# A helical minibinder against a Bacteroidota C40 family peptidase

The starting design is a 72-residue minibinder that lays two helices against a C40 family peptidase from Bacteroidota. All structures here come from modeling, so every effect on binding is a prediction rather than a measurement.

Target: MLNHRLLTFLESWYGTRYRYGGIDSTGIDCSAFVQSFLVTLYGVMLPRTSQEQFTQCRKIKKSALQEGDLVFFRTQRKKAVSHVGVYLRNNKFAHASTSSGVMISDLDESYYSARFAGAGRYRMENESSR

Starting design: MSDKEFFKKFVYRLFERLERKLAESSDGEDAEEEIKNAVKFIISLYMALEGMPPSEAAREIAKAFAEYLKAQ

Predicted starting complex, target first:
Amino acid sequence: MLNHRLLTFLESWYGTRYRYGGIDSTGIDCSAFVQSFLVTLYGVMLPRTSQEQFTQCRKIKKSALQEGDLVFFRTQRKKAVSHVGVYLRNNKFAHASTSSGVMISDLDESYYSARFAGAGRYRMENESSR
Amino acid sequence: MSDKEFFKKFVYRLFERLERKLAESSDGEDAEEEIKNAVKFIISLYMALEGMPPSEAAREIAKAFAEYLKAQ
């Protein structure tokens, strides 16, 4: 079953370059991309940073990931979460990559697998069906 | 509209964007990067949504692109 609203969202953001602190189509960072995703698809407001997004989410197991859940990474030397994306299906997630902008990557790629910090959910199952 | 038809139209719009970028590019390195990114994005969508292996996803892209060109 295909989520048309999710694909429309991805189409509107495809090709957007990364910009630290960026919040719009001229340049966006990872946590702002996730903010835009959640507000557009579910009407849910998120904290601005990926660490805050991780702290406040409902934690879920990686094996329980569903389309629209968040995936978090530690991509810097600090312990704090520093990157976030939106899970699609089949181990793929969409995110604003620092090197490539908005793109799709795989959780099993060695870079992301080694840096995986956790998974979280903000949307309520009942709200996604309304 | 069926999910299959919706996804086909979605992919066609991405092909249109790619063609526009290629027509506007005078820098071979910029054009090559845009092609790589667009192809990777579409392959990743096929793999995510259809669960197919990379080689099969690449064949599906080639087929969809051939169909797109015929529709132009």
């Amino acid at each position: 079953m295909l989520n048309h609203r999710l694909l429309t969202f991805l189409e509107s953001w495809y090709g957007t370059r990364y910009r630290y602190g960026g919040i719009d189509s001229t340049g966006i960072d990872c946590s702002a991309f996730v903010q835009s995703f959640l507000v557009t698809l579910y009407g849910v407001m998120l904290p601005r940073t990926s660490q805050e997004q991780f702290t406040q989410c409902r934690k879920i197991k990686k094996s329980a990931l569903q389309e629209g859940d968040l995936v978090f990474f530690r991509t810097q030397r600090k312990k704090a979460v520093s990157h976030v994306g939106v899970y699609l299906r089949n181990n793929k997630f969409a995110h604003a990559s620092t090197s490539s902008g908005v793109m799709i990557s795989d959780l099993d790629e060695s870079y992301y697998s080694a840096r995986f910090a956790g998974a979280g959910r903000y949307r309520m199952e009942n709200e996604s069906s309304r | 509209m069926s999910d299959k038809e919706f996804f086909k139209k979605f992919v066609y719009r991405l092909f249109e964007r790619l063609e526009r970028k290629l027509a506007e590019s005078s820098d071979g390195e910029d054009a090559e990067e845009e092609i790589k990114n667009a192809v990777k994005f579409i392959i990743s969508l096929y793999m995510a949504l259809e669960g197919m292996p990379p080689s099969e996803a690449a064949r599906e892209i080639a087929k969809a692109f051939a169909e797109y060109l015929k529709a132009q």

Binder helix 1 runs along the target's N-terminal helix. Its F6 and F10 share the target's L7, and its R13 pairs with the target's E11. Helix 2 crosses the neighboring strands, setting F41, S44 and L45 against the target's I104 and reaching the target's K92 with M47 and A48. Swaps always refer to the binder, and each mutant is made from the best design so far and compared with it.

## 1. E33K

E33, on helix 2, has no lasting contact with the target. Reversing its charge is predicted to leave binding about the same, and the swap is not kept. The lysine finds no steady partner either, which probably explains the indifference.

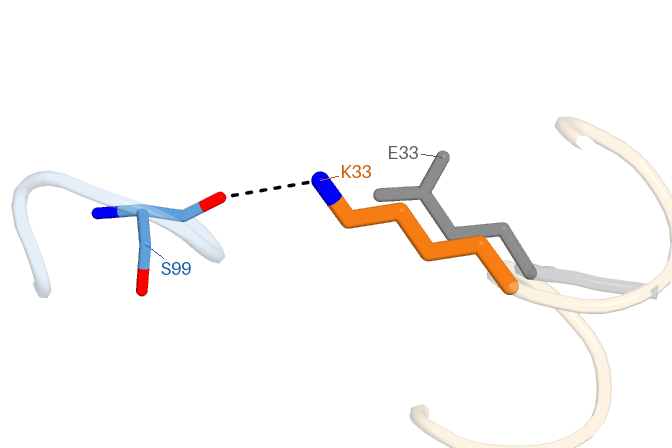
E33K near the target's S99, with the old side chain in gray, the new one in orange and target residues in blue. These views use one predicted model apiece and draw its polar contacts as dashes; the text goes by what most predictions agree on, which may be fewer bonds.

## 2. D3F+F6L

On helix 1, D3 hydrogen-bonds to the target's H4 and L2 backbone, while F6 rests against the target's H4 and L7. The pair is predicted to diminish binding and is dropped. The mutant has no reliable docked position, so there are no new contacts to read. Lost hydrogen bonding, a smaller hydrophobic side chain or both could be responsible.

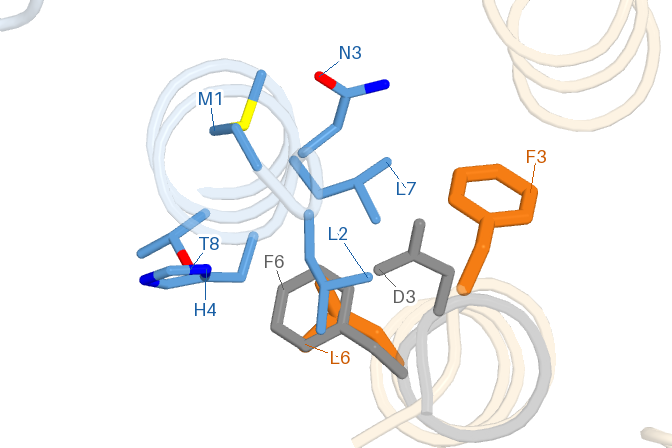
D3F+F6L beside the target's L2, H4 and L7.

## 3. D3E+F41W

This mutant lengthens D3, the partner of the target's L2 and H4, and enlarges F41, which lies against the target's Y14 and I104. It ranks worse, and the starting design stays. Its placement on the target is uncertain. Both swaps preserve the general chemistry, so a problem of fit seems plausible, but neither can be singled out.

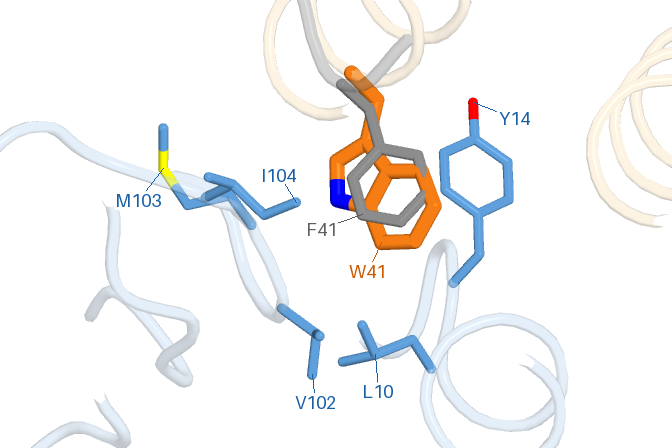
F41W among the target's L10, Y14, V102, M103 and I104.

## 4. R13Q

R13 lies against the target's E11 and forms a salt bridge with it. Glutamine here is computed to be strongly unfavorable and is discarded. The model no longer settles on a convincing complex. Since this swap stands alone, position 13 clearly matters to the prediction, probably because a positive charge complements the exposed glutamate.

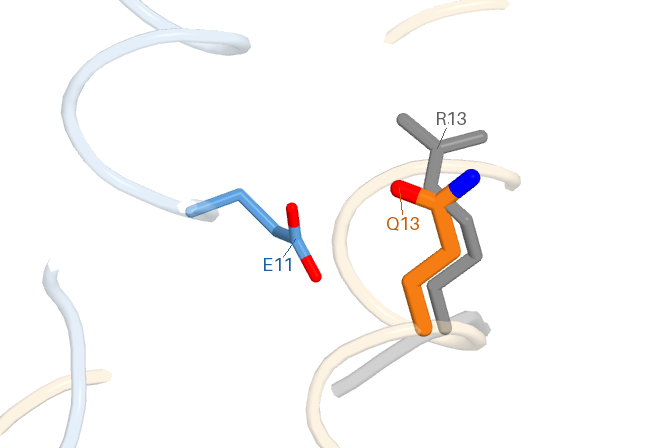
R13Q opposite the target's E11.

## 5. M47S+L49N

Toward the end of helix 2, M47 leans on the target's K92, and L49 touches the target's L2 and L7. Together the swaps are predicted to boost binding, and this becomes the best design so far.

S47 hydrogen-bonds to the target's K92. N49 sits against the target's M1 and L2, hydrogen-bonds to the L2 backbone, and uses its own backbone to bond with the target's R89. Binder D3 shifts from the target's L2 to M1, and binder S44 gains a bond to the target's I104 backbone. This edge of the site offers exposed backbone and polar groups, which may favor short polar side chains, though the two swaps share the credit.

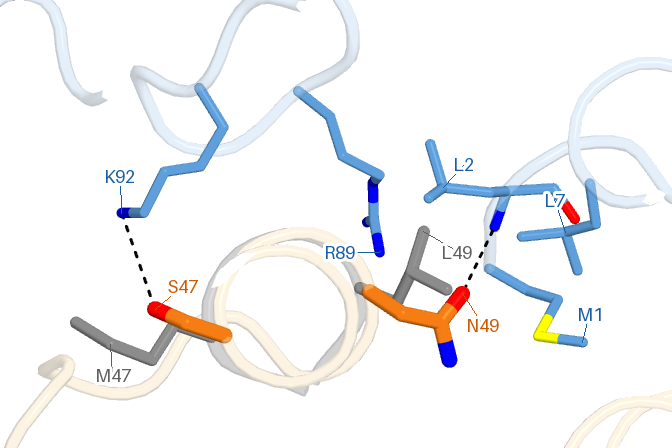
M47S+L49N with the target's M1, L2, L7, R89 and K92.

## 6. E34Q+L45Q

Binder E34 now forms a salt bridge with the target's R17, and binder L45 sits between the target's L7 and I104. The predicted effect of two glutamines is strongly negative, so neither is carried forward. No dependable binding mode emerges. Putting an amide between hydrophobic side chains is likely to be costly, but the missing acidic charge may contribute too.

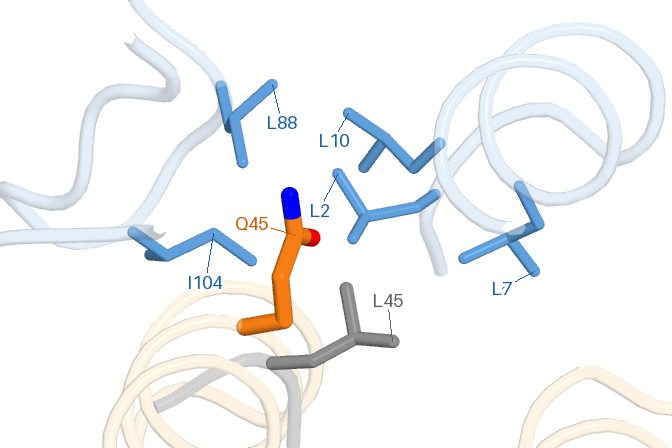
L45Q, laid onto the earlier design's pose, near the target's L7, L10, L88 and I104.

## 7. R17K

The binder's own R17 hydrogen-bonds to the backbone of the target's E11 and lies against the target's Y14. Lysine is predicted to stabilize the complex and joins the best design so far.

K17 gives up that hydrogen bond and rests on both E11 and Y14. On helix 2, F41 extends its contacts to the target's L10 and V102, and N37 meets the target's M103. The slimmer side chain may let the helices settle more closely while keeping a positive charge near the glutamate.

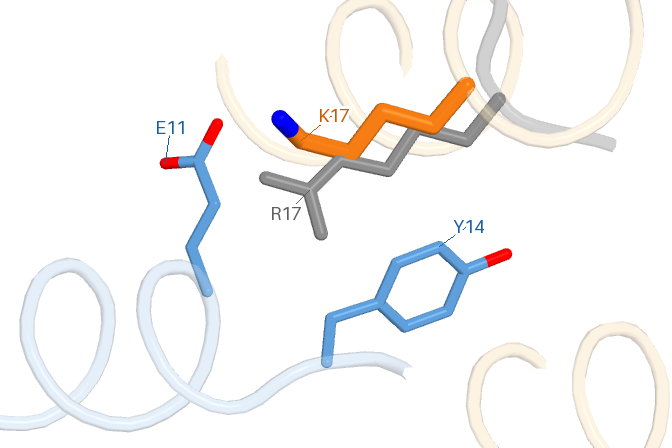
R17K beside the target's E11 and Y14.

## 8. S44N

S44 touches the target's I104 and hydrogen-bonds to its backbone. With asparagine the design ranks better, and the swap is kept.

N44 preserves both interactions and also reaches the target's K92, while binder K40 gains a salt bridge to the target's E109. The larger polar side chain seems to fill more space without sacrificing the bond to the strand.

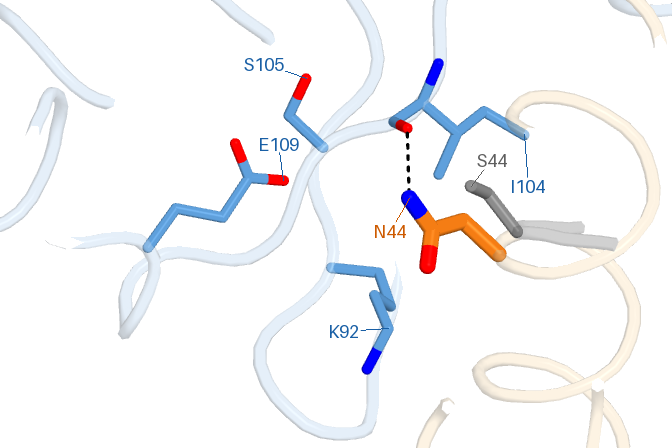
S44N among the target's K92, I104, S105 and E109.

## 9. F41W

By now F41 is surrounded by the target's L10, Y14, V102, M103 and I104. Tryptophan, this time alone, is computed to be roughly neutral, so phenylalanine stays.

W41 retains most of the packing and hydrogen-bonds to the V102 backbone, while contacts around the target's N90 rearrange. The pocket apparently accepts either aromatic ring. That casts some suspicion on D3E in mutant 3, although the surrounding design has changed since then.

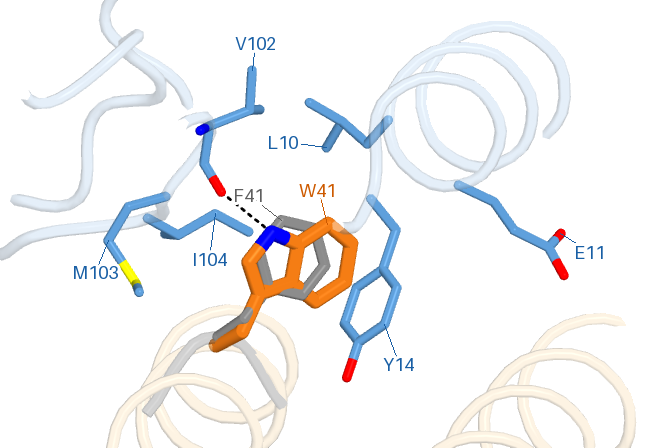
F41W with the target's L10, Y14, V102, M103 and I104.

## 10. R13P+F41D

These swaps replace R13, the partner of the target's E11, and F41, the ring in the pocket by the target's Y14 and I104. They are predicted to destabilize the complex severely and are rejected. The binder cannot be placed with any certainty. Proline removes a charge and tends to disrupt a helix, while aspartate puts a charge into hydrophobic surroundings, so either could suffice.

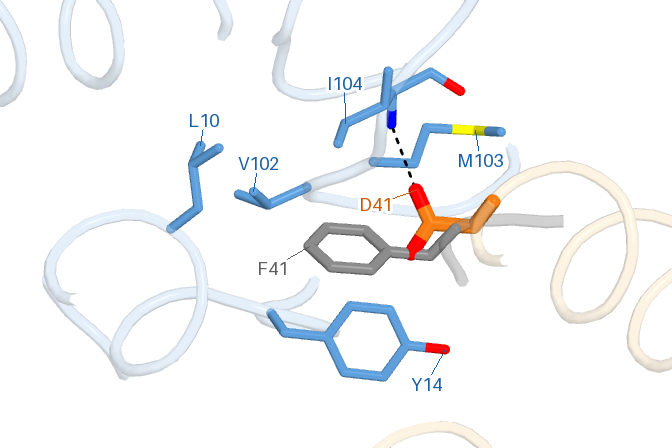
F41D facing the target's L10, Y14, V102, M103 and I104.

## 11. F10I

F10 lies across the target's L7 and E11. The predicted effect of isoleucine is positive, making this the best design so far.

I10 touches the same residues, and the gains appear farther along helix 1. Binder L14 now meets the target's E11, and K17 forms both a salt bridge with E11 and a hydrogen bond to its backbone. Helix 2 loses contacts with the target's S100 and N90. A smaller hydrophobic side chain probably allows a closer approach to the glutamate.

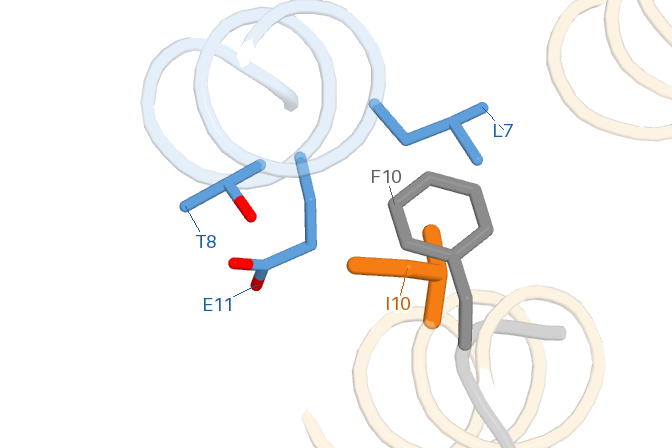
F10I against the target's L7, T8 and E11.

## 12. L45V+N49Y

L45 bridges the target's L7 and I104, while N49 hydrogen-bonds with the target's M1, L2 and R89. This combination is computed to be unfavorable and is set aside.

V45 still touches I104 but falls short of L7. Y49 lies against L2, L7 and R89 without any of the asparagine's hydrogen bonds, and binder S47 loses its bonds to the target's N90. Thinner packing and lost polar contacts are both plausible causes.

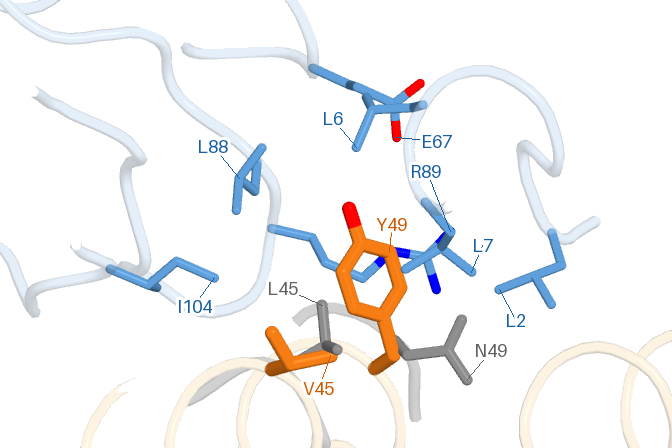
L45V+N49Y near the target's L2, L7, L88, R89 and I104.

## 13. L18A

L18, on helix 1, makes no persistent contact with the target. Trimming it to alanine leaves predicted binding essentially unchanged, and leucine is retained. A18 only grazes the target's Y14, and binder K21 comes near the like-charged target R17. The position appears to contribute little to the interface.

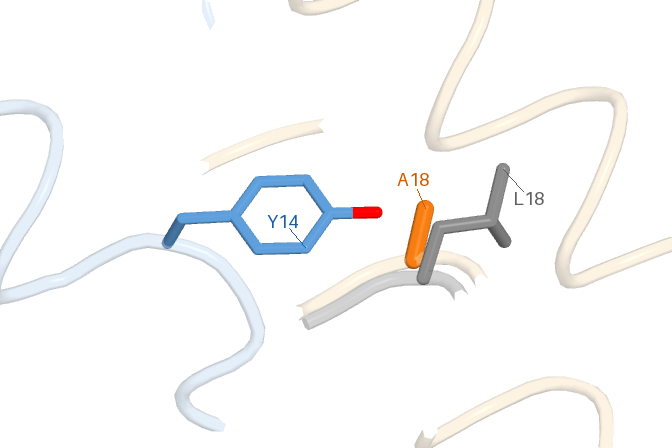
L18A near the target's Y14.

## 14. F6N

F6 covers the target's H4 and L7. Asparagine is predicted to diminish binding, so F6 remains.

N6 just brushes H4 and no longer reaches L7, and binder D3 loses its hydrogen bond to the target's H4. A short polar side chain probably cannot replace the broad surface that the ring presents to this helix.

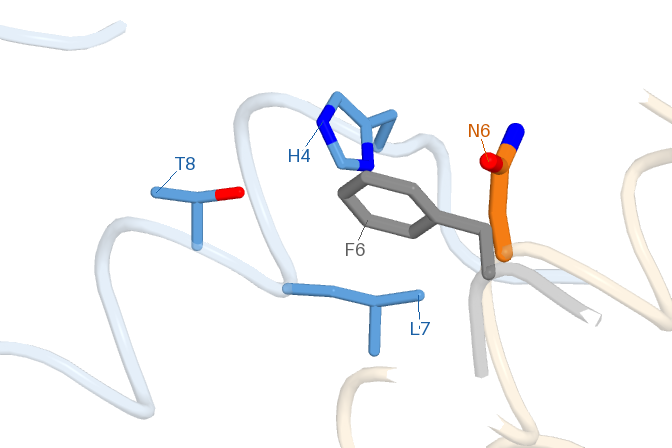
F6N beside the target's H4, L7 and T8.

## 15. F6L+F7G

F6 contacts the target's H4 and L7, and its neighbor F7 also rests on L7. The double mutant ranks worse and is not adopted.

L6 keeps both contacts, but G7 offers none, and the bond from binder D3 to the target's H4 again disappears. Glycine removes packing and may loosen helix 1. The leucine's share is unresolved, because F6L has appeared only alongside another swap.

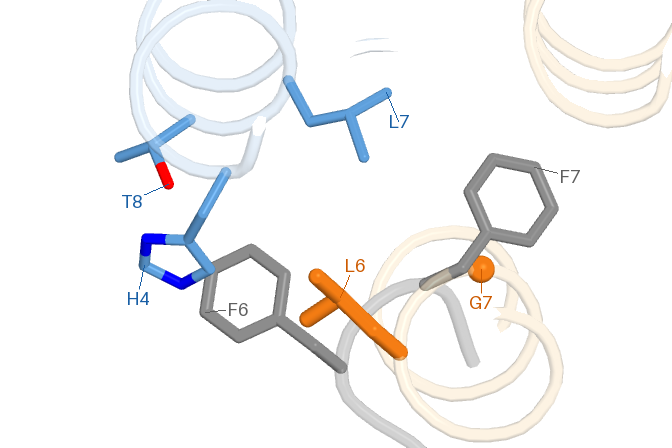
F6L+F7G facing the target's H4, L7 and T8.

## 16. R13K+S47Q

R13 forms a salt bridge with the target's E11, and S47 hydrogen-bonds to the target's N90 and K92. The pair makes little difference to predicted binding, and the best design so far stands.

K13 stays against E11 without a salt bridge. Q47 keeps the bond to K92 and the backbone bond to N90, but loses the side-chain bond to N90. Set beside R13Q, this suggests that nearby positive charge matters more than one exact bridge, although the two swaps could be offsetting each other.

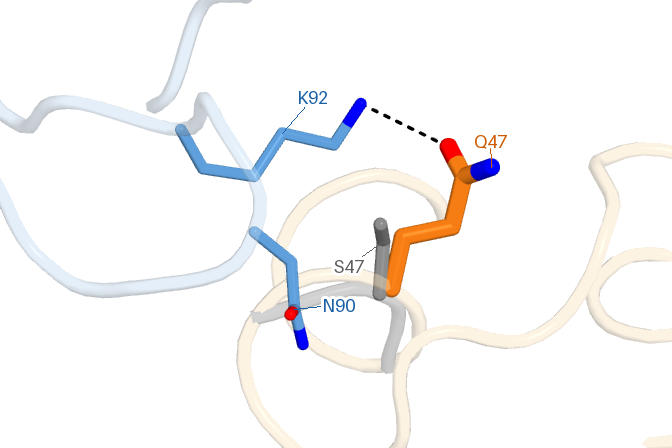
S47Q with the target's N90 and K92.

## 17. N49D

N49 bonds to the backbones of the target's M1 and L2 and, through its own backbone, to the target's R89. Aspartate ranks about level, so asparagine stays.

D49 reproduces all these contacts, suggesting that shape and hydrogen bonding count for more here than charge. Elsewhere binder R13 loses its salt bridge to the target's E11, consistent with that particular bridge being dispensable.

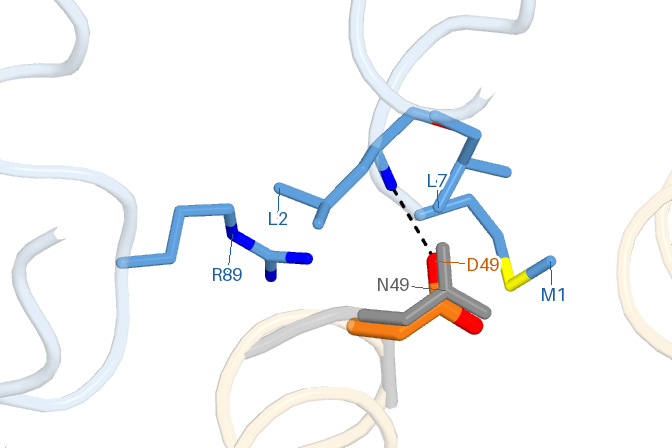
N49D beside the target's M1, L2, L7 and R89.

## The best design and what this target wants

The best design overall is mutant 11, carrying F10I+R17K+S44N+M47S+L49N. It ranks far better than the start, and its interface is modeled with confidence.

Final design: MSDKEFFKKIVYRLFEKLERKLAESSDGEDAEEEIKNAVKFIINLYSANEGMPPSEAAREIAKAFAEYLKAQ

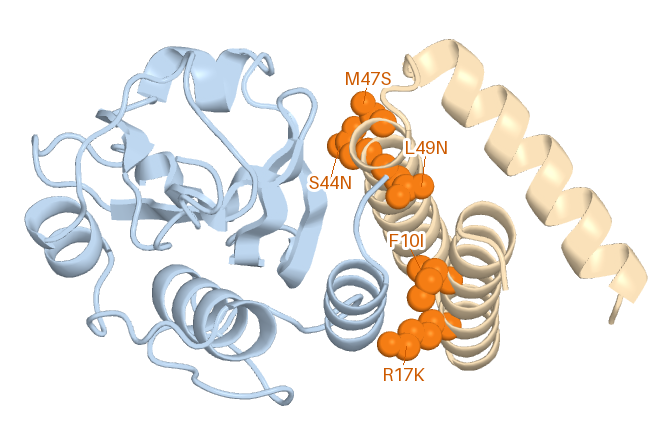
The final complex, with the target in pale blue, the binder in pale orange and the side chains that differ from the start as orange spheres.

The predictions favor a hydrophobic center on the binder. Position 41 takes an aromatic ring, phenylalanine or tryptophan, in the pocket bounded by the target's L10, Y14 and I104. Binder F6, F7, I10 and L45 gather around the target's L7, with isoleucine preferred over phenylalanine at 10. Facing the target's E11, the models favor positive charge at binder positions 13 and 17, with lysine preferred over arginine at 17.

Along the strands and N-terminus of the target, they favor hydrogen-bonding side chains: asparagine at binder position 44, serine or perhaps glutamine at 47, and asparagine or aspartate at 49. Binder positions 18 and 33 tolerate the swaps tried.

The clearest things to avoid are neutralizing binder position 13 and making position 6 small and polar. With less certainty, because these swaps came in pairs, the predictions also discourage replacing D3, putting proline or glycine in helix 1, charging position 41, shortening position 45 or making it polar, and placing a bulky ring at 49.